User: What surface of dihydromethanopterin reductase does this 85-residue minibinder cover?

Target sequence: MIDVRCICAIGQRGQLGLNGHLPWEGNTDPLFVEDVTRFFALTMGHVLIAGPKTVASVPEFAFKDRTIDVIRSHEDPEAVLKRYPGRRIFVGGGIAVWNVYAKYIQHWDVTRLPYDGEADRWFDPAWLVGGPLRS

Starting binder sequence: QELTPQERLDRLFLDILSSTSAKAWFAFLPVIDYAARRPGASPELRALYREFGAWVRNEARRLSPEERRARAREFKRRFLALRAQ

In silico complex, binder last:
Amino acid sequence: MIDVRCICAIGQRGQLGLNGHLPWEGNTDPLFVEDVTRFFALTMGHVLIAGPKTVASVPEFAFKDRTIDVIRSHEDPEAVLKRYPGRRIFVGGGIAVWNVYAKYIQHWDVTRLPYDGEADRWFDPAWLVGGPLRS
Amino acid sequence: QELTPQERLDRLFLDILSSTSAKAWFAFLPVIDYAARRPGASPELRALYREFGAWVRNEARRLSPEERRARAREFKRRFLALRAQ
Repeated sequence: MIDVRCICAIGQRGQLGLNGHLPWEGNTDPLFVEDVTRFFALTMGHVLIAGPKTVASVPEFAFKDRTIDVIRSHEDPEAVLKRYPGRRIFVGGGIAVWNVYAKYIQHWDVTRLPYDGEADRWFDPAWLVGGPLRS
Repeated sequence: QELTPQERLDRLFLDILSSTSAKAWFAFLPVIDYAARRPGASPELRALYREFGAWVRNEARRLSPEERRARAREFKRRFLALRAQ
């Protein structure tokens, strides 16, 4: 059985990124900080698969408490997911990884934050229609 | 079984203090700043968060990696003592 999830935060209009960073990077308001703490709490003990640029931003301490797998969008997604039988897998982006893996994600944990500024990366609603692998 | 917002914050802070990299300390200053102001935390815990954030901003950069780790372990020890109360 495969347990494949995504946890992400978006701005009011679906903003996901700006210049390789979160658009709200550095924001100290409670909702933004608590989203960061929630991400680390929910992924602890599980698998995080993500592209090279996303993994490069992962702090060193995160590698001690979870399994992190650097993947590329051209790899066979079913082969990647089969590496972790019985494990909970979080798909950590970027956009190219999410484009490939959206149809395998069974649970989308999406937090809408009160950010309404600039972005150059956007959540794609079509990812939610792709549907999980179900019989 | 779900962690409270304070428990999630404290757990992440423990990870930050346990890091061998000052890069993590600087990257998570917004989290530390929030923790220093969070109304639900004890005054002692908020003071610890504030003191660590100030140290990272004002002093850590001038220390050797070994001196930084020694200081971070001191902050970690104090943090764990406050949690045990």

Reply: It covers a mostly helical patch with a hydrophobic middle, formed by the target's Val33, Phe40, Pro59 and Phe61, and a polar border that includes Glu34, Thr37, Arg38 and Glu60. The binder's first helix lays Leu12 and Ile16 on this patch, and its second adds Ala24, Phe28, Val31 and Tyr34. All structures and binding outcomes here are computed predictions, and none comes from an experiment.

User: With the starting design as the current lead, what does the first step, L9A, do?

Reply: L9A leaves predicted binding about the same, so it is not kept. The binder's Leu9, in the first helix, rests against the target's Thr37, which the shorter alanine only grazes. That contact appears to contribute little.

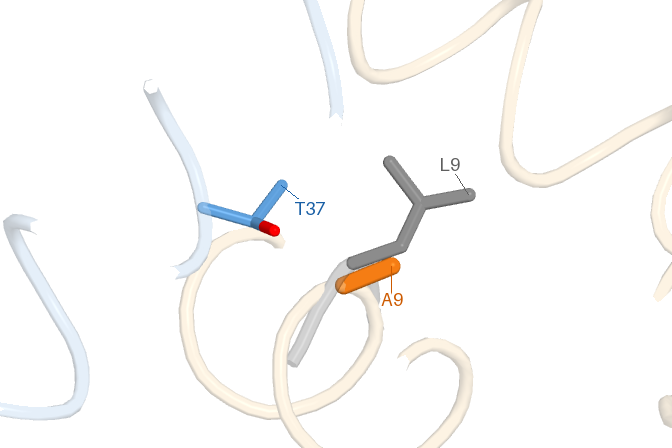
L9A is shown beside the target's Thr37, with the old side chain in gray, the new one in orange and the target's residues in blue. Each close-up shows one of several predicted models, with close polar atoms joined by dashes; the text counts only contacts that most of the models share.

User: What about Y34I?

Reply: Y34I brings a large predicted loss and is dropped. From the second helix, the binder's Tyr34 lies against the target's Pro30, Val33 and Glu34, and hydrogen bonds to that glutamate. With isoleucine, the binder has no reliably predicted placement, so its new contacts are unknown. A short, branched side chain probably cannot replace the broad ring and its hydroxyl.

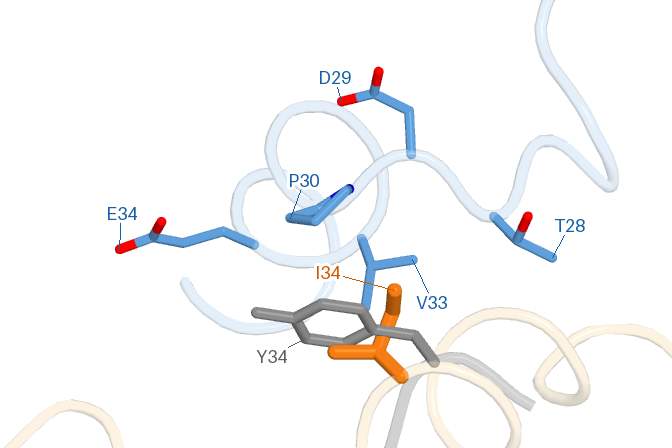
Y34I is shown with the target's Thr28, Asp29, Pro30, Val33 and Glu34.

User: How does A27Q fare?

Reply: The A27Q variant is predicted to bind more tightly and becomes the current lead. The binder's Ala27, in the second helix, has no consistent contact with the target, whereas glutamine reaches the backbone of the target's Ser57 and forms a hydrogen bond. The longer side chain and its amide tip plausibly help by engaging a polar group that alanine cannot.

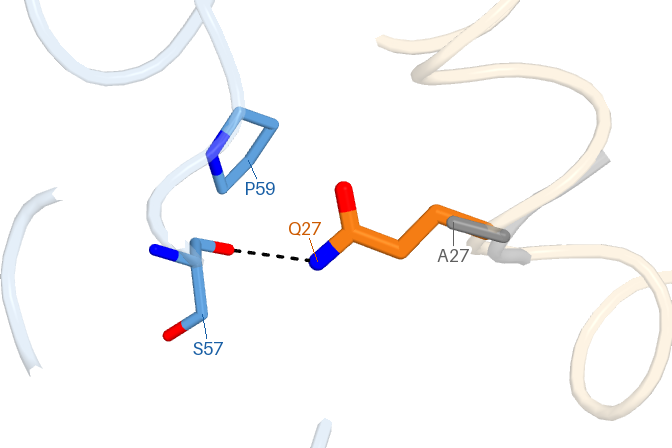
A27Q is shown with the target's Ser57 and Pro59.

User: What happens when S19Q and F28S are made together?

Reply: The pair is predicted to bind far more weakly, and neither mutation is kept. The binder's Ser19, in the loop between the first two helices, only brushes the target's Phe61. Its Phe28, in the second helix, nestles among the target's Val36, Phe40, Pro59 and Phe61. The variant cannot be placed on the target with confidence. A small polar serine facing that hydrophobic cluster is a plausible cause, but this step does not separate the two mutations.

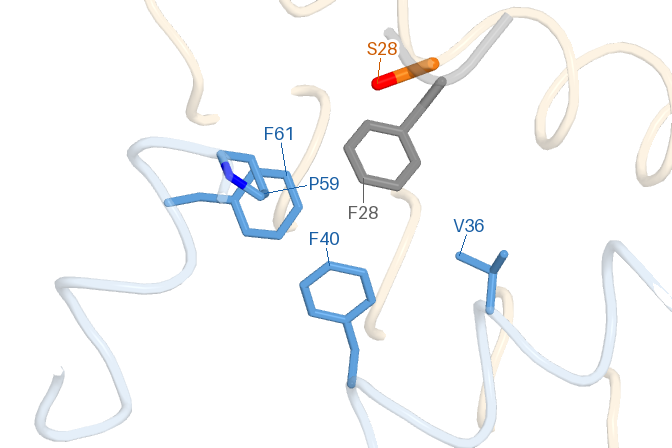
F28S is shown with the target's Val36, Phe40, Pro59 and Phe61, with the variant laid onto the earlier design's pose.

User: And F26R?

Reply: A large predicted loss follows from F26R, so the current lead stands. Neither phenylalanine nor arginine at this second-helix position keeps a steady hold on the target. Elsewhere, the binder's Ser18 gains a backbone hydrogen bond to the target's Lys64, and its Ser19 settles against the target's Phe61, so the contacts do not explain the loss. Phe26 may support the binder's own fold.

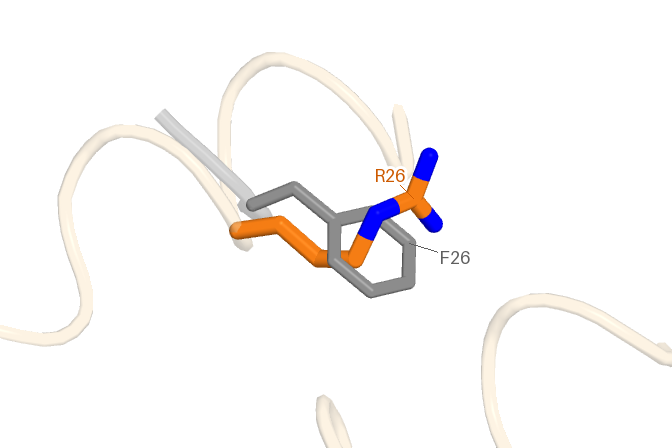
F26R is shown with no target residue near enough to be drawn.

User: What does R8N do?

Reply: Predicted binding is essentially unchanged with R8N, and the current lead stays. In the first helix, the binder's Arg8 lies against the target's Thr37, Arg38 and Ala41, while asparagine retains only Thr37 and Ala41. The binder's Glu2 now forms a salt bridge with the target's Arg38, but also comes near the like charge of the target's Asp109. These changes may roughly cancel.

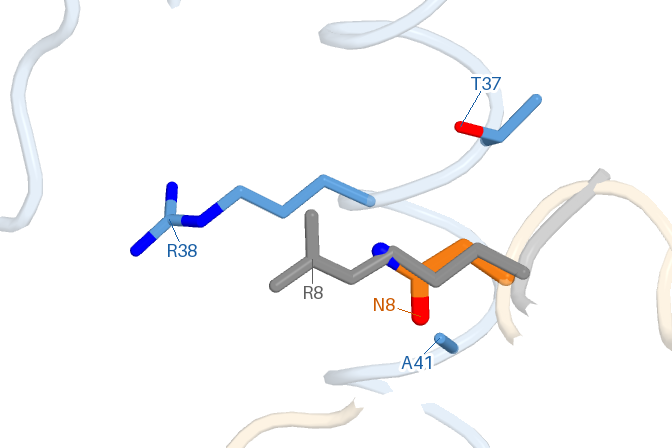
R8N is shown with the target's Thr37, Arg38 and Ala41.

User: How about T20D with S21R?

Reply: Together they make no clear difference to predicted binding and are not carried forward. The binder's loop residues Thr20 and Ser21 each skim the target's Glu60. In the variant, Asp20 has no lasting contact, and Arg21 leans on that glutamate. Although arginine and glutamate carry opposite charges, no salt bridge is predicted between them.

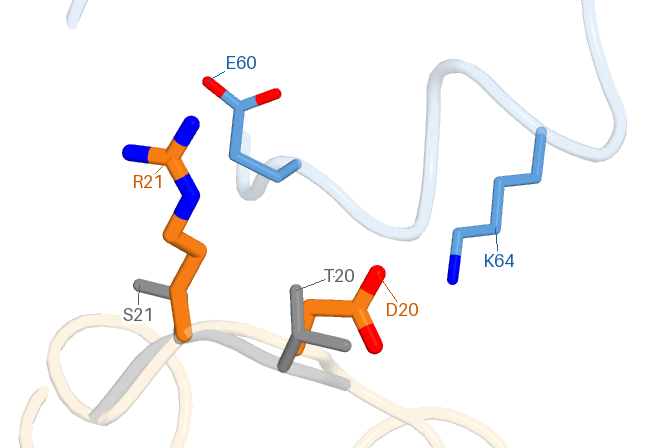
T20D and S21R are shown with the target's Glu60 and Lys64.

User: What comes of Y34H with R37S?

Reply: This variant is predicted to bind more weakly and is set aside. Histidine still sits against the target's Pro30, Val33 and Glu34, but lacks the tyrosine's hydrogen bond to Glu34. A turn further along the second helix, the binder's Arg37 hydrogen bonds to the target's Thr28, and serine gives up that contact. Either missing bond could contribute, since both replacements have a shorter reach.

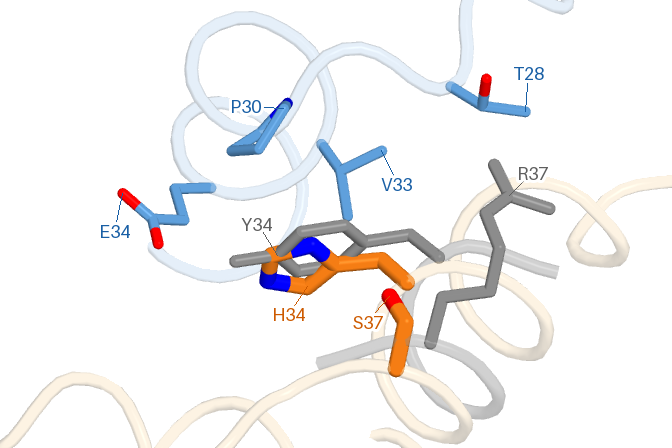
Y34H and R37S are shown with the target's Thr28, Pro30, Val33 and Glu34.

User: What is the prediction for I16F?

Reply: I16F causes a large predicted loss, so isoleucine stays. The binder's Ile16, in the first helix, presses against the target's Phe61, and with phenylalanine no dependable arrangement of the complex emerges. Both side chains are hydrophobic, which suggests that the trouble is the size and shape of the rigid ring.

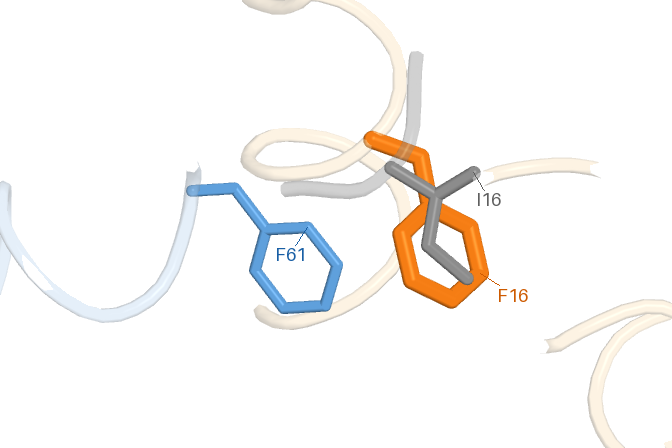
I16F is shown with the target's Phe61.

User: And F28I?

Reply: With F28I the binder is predicted to bind much more weakly, and the mutation is discarded. Where the binder's Phe28 spans the target's Val36, Phe40, Pro59 and Phe61, isoleucine meets only Phe61. The binder's neighbouring Gln27 also loses its hydrogen bond to the target's Ser57 and rests on Pro59 instead. Isoleucine branches close to the backbone, which may disturb how this part of the helix sits.

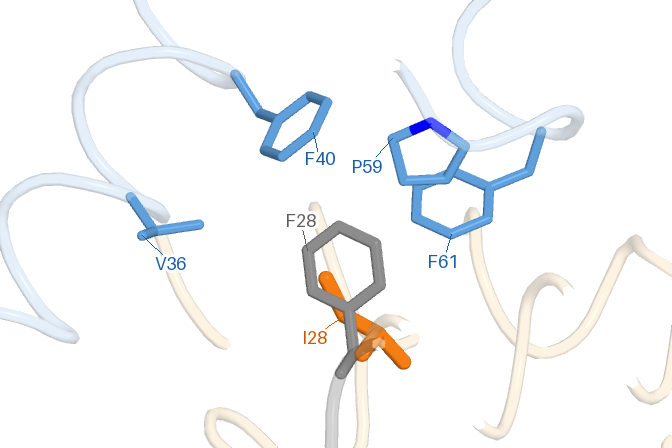
F28I is shown with the target's Val36, Phe40, Pro59 and Phe61.

User: What does D15G change?

Reply: D15G is about neutral for predicted binding and is not adopted. The binder's Asp15, in the first helix, touches the target's Phe61 but lies near the negative charge of the target's Asp65. Glycine removes that charge pairing along with most of the contact. Elsewhere, the binder's Ser18 and Thr20 gain hydrogen bonds while its Arg37 loses its bond, so the trade may be an even one.

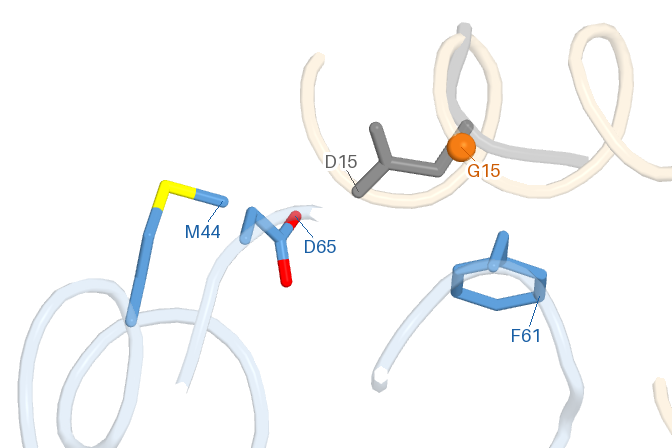
D15G is shown with the target's Met44, Phe61 and Asp65.

User: What if R8N is combined with F28M?

Reply: The combination gives a predicted gain, and both mutations join A27Q in the current lead. As before, the binder's Asn8 touches the target's Thr37 and Ala41, and its Glu2 forms a salt bridge with the target's Arg38. The binder's Met28 keeps only Phe61 from the target cluster that phenylalanine covers, and its Ser19 now meets that ring too.

Since R8N alone is neutral on the same design, the gain seems to need F28M, by itself or in concert with R8N. The contacts do not readily explain it, because isoleucine also keeps only the target's Phe61. Flexible, unbranched methionine may fit without unsettling the binder's Gln27, whose hydrogen bond survives here.

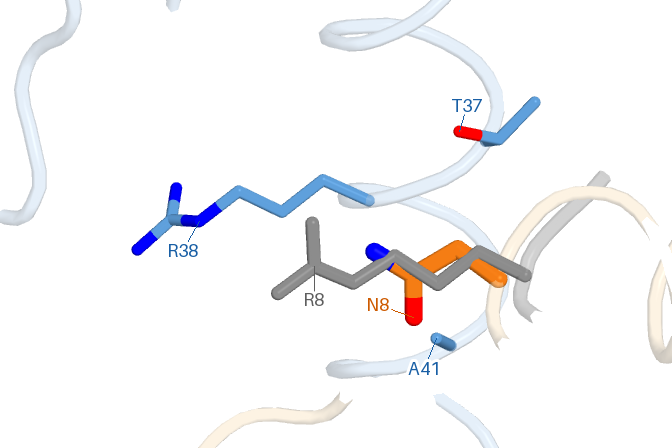
R8N is shown with the target's Thr37, Arg38 and Ala41.

User: How does E2D turn out?

Reply: E2D is a predicted loss, so glutamate remains. The binder's Glu2, in the loop ahead of the first helix, pairs with the target's Arg38, whereas aspartate finds no steady partner. The charge is the same, so the side chain, shorter by one carbon, probably lacks the reach for that salt bridge.

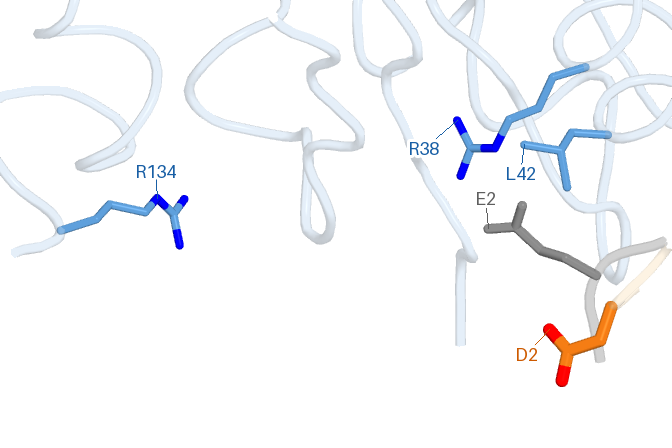
E2D is shown with the target's Arg38, Leu42 and Arg134.

User: And W25R?

Reply: The W25R variant is predicted to bind more tightly, making it the current lead. Neither tryptophan nor arginine at this second-helix position makes a consistent target contact, so the interface offers no direct explanation. An effect on the binder's own structure, or a longer-range attraction to the target's acidic residues, is possible but speculative.

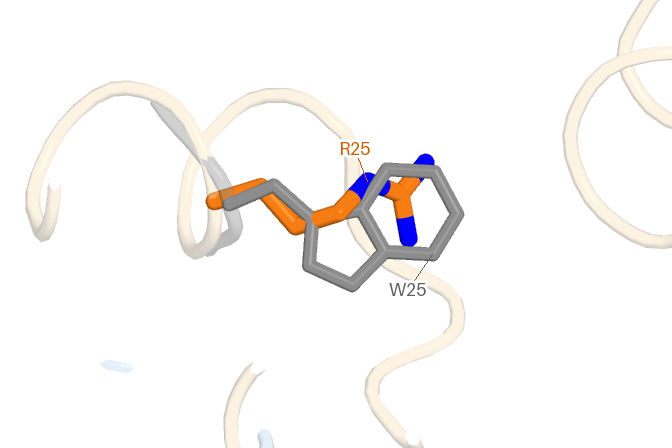
W25R is shown with no target residue near enough to be drawn.

User: What does I16F do on this version of the binder?

Reply: Once again I16F is predicted to weaken binding greatly, and it is left out. The binder's Ile16 still rests on the target's Phe61, and the phenylalanine variant again has no trustworthy placement. The same result on two backgrounds strengthens the inference that a ring fits poorly here.

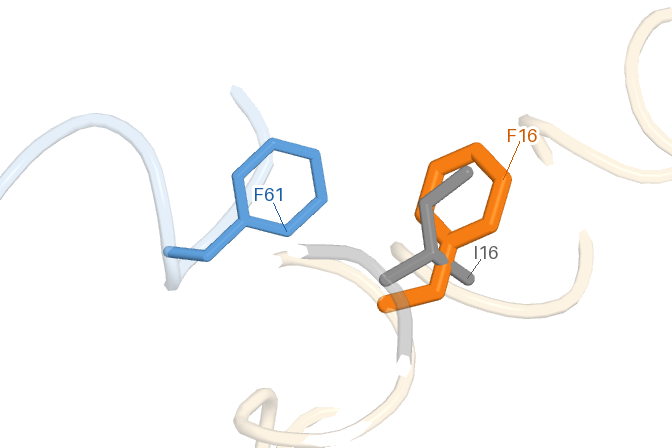
I16F is shown with the target's Phe61, with the variant laid onto the earlier design's pose.

User: What about Y34F?

Reply: The predicted loss from Y34F is large, and tyrosine is retained. Phenylalanine still covers the target's Pro30 and Val33, but loses both the packing and the hydrogen bond with the target's Glu34. Because the mutation removes only the hydroxyl, it is the clearest evidence that this bond matters, and it agrees with the losses in the isoleucine and histidine variants.

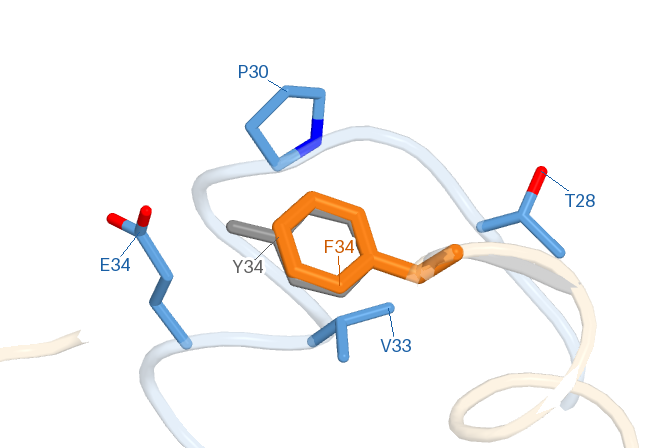
Y34F is shown with the target's Thr28, Pro30, Val33 and Glu34.

User: How does L9F fare?

Reply: The L9F variant is predicted to bind far more weakly, leaving the current lead in place. Phenylalanine touches the target's Thr37, as leucine does. However, the binder's Glu2 loses its salt bridge to the target's Arg38, and its Pro5 comes away from the target's Glu34. New contacts, from the binder's Asp15 to the target's Lys64 and from its Met28 to the target's Phe40, evidently do not compensate. As alanine is tolerated here in the starting design, the extra bulk may be displacing the beginning of the first helix.

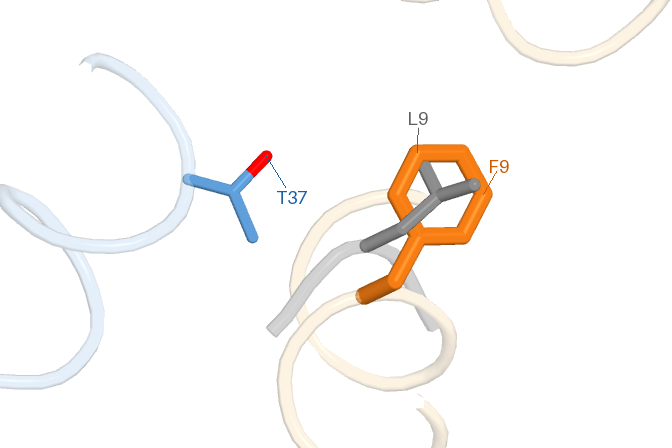
L9F is shown with the target's Thr37.

User: Which design comes out best overall?

Reply: The best carries R8N, W25R, A27Q and F28M. It is predicted to bind far more tightly than the starting design, and its interface is modelled with confidence.

Final binder sequence: QELTPQENLDRLFLDILSSTSAKARFQMLPVIDYAARRPGASPELRALYREFGAWVRNEARRLSPEERRARAREFKRRFLALRAQ

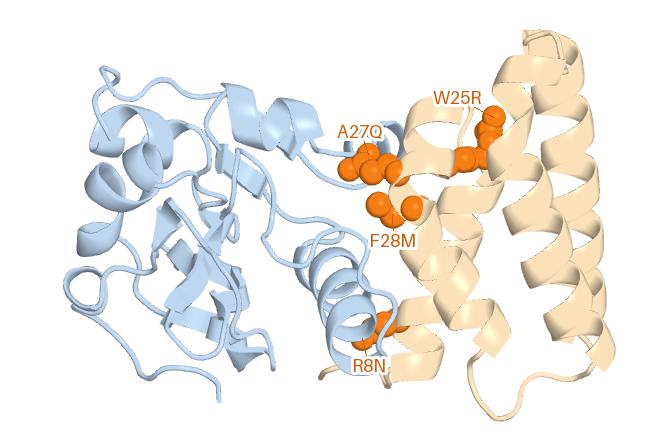
The whole final complex is shown with the target in pale blue, the binder in pale orange and the side chains that differ from the start as orange spheres.

User: So what does this target want from a binder?

Reply: The predictions favor well-fitted hydrophobic side chains around the target's Phe61, supplied by the binder's Leu12, Ile16, Ala24 and Met28. In the final model, Leu12 also meets the target's Phe40, and Ala24 and Met28 reach its Pro59. Isoleucine suits binder position 16, and methionine, tried only alongside Asn8, suits position 28. The roles of Leu12 and Ala24 rest on contacts alone.

Around that center, they favor polar side chains long enough to reach their partners. The binder's Tyr34 offers its hydroxyl to the target's Glu34, its Gln27 bonds to the backbone of the target's Ser57, and its Glu2 pairs with the target's Arg38 and Arg134. The binder's Arg37 bonds to the target's Thr28, though its value is not isolated. Away from the contacts, arginine is favored at binder position 25 and phenylalanine at 26.

On the binder, the predictions argue against phenylalanine at 9 or 16, isoleucine and possibly serine at 28, arginine at 26, a shorter acid at 2, and giving up the tyrosine hydroxyl at 34.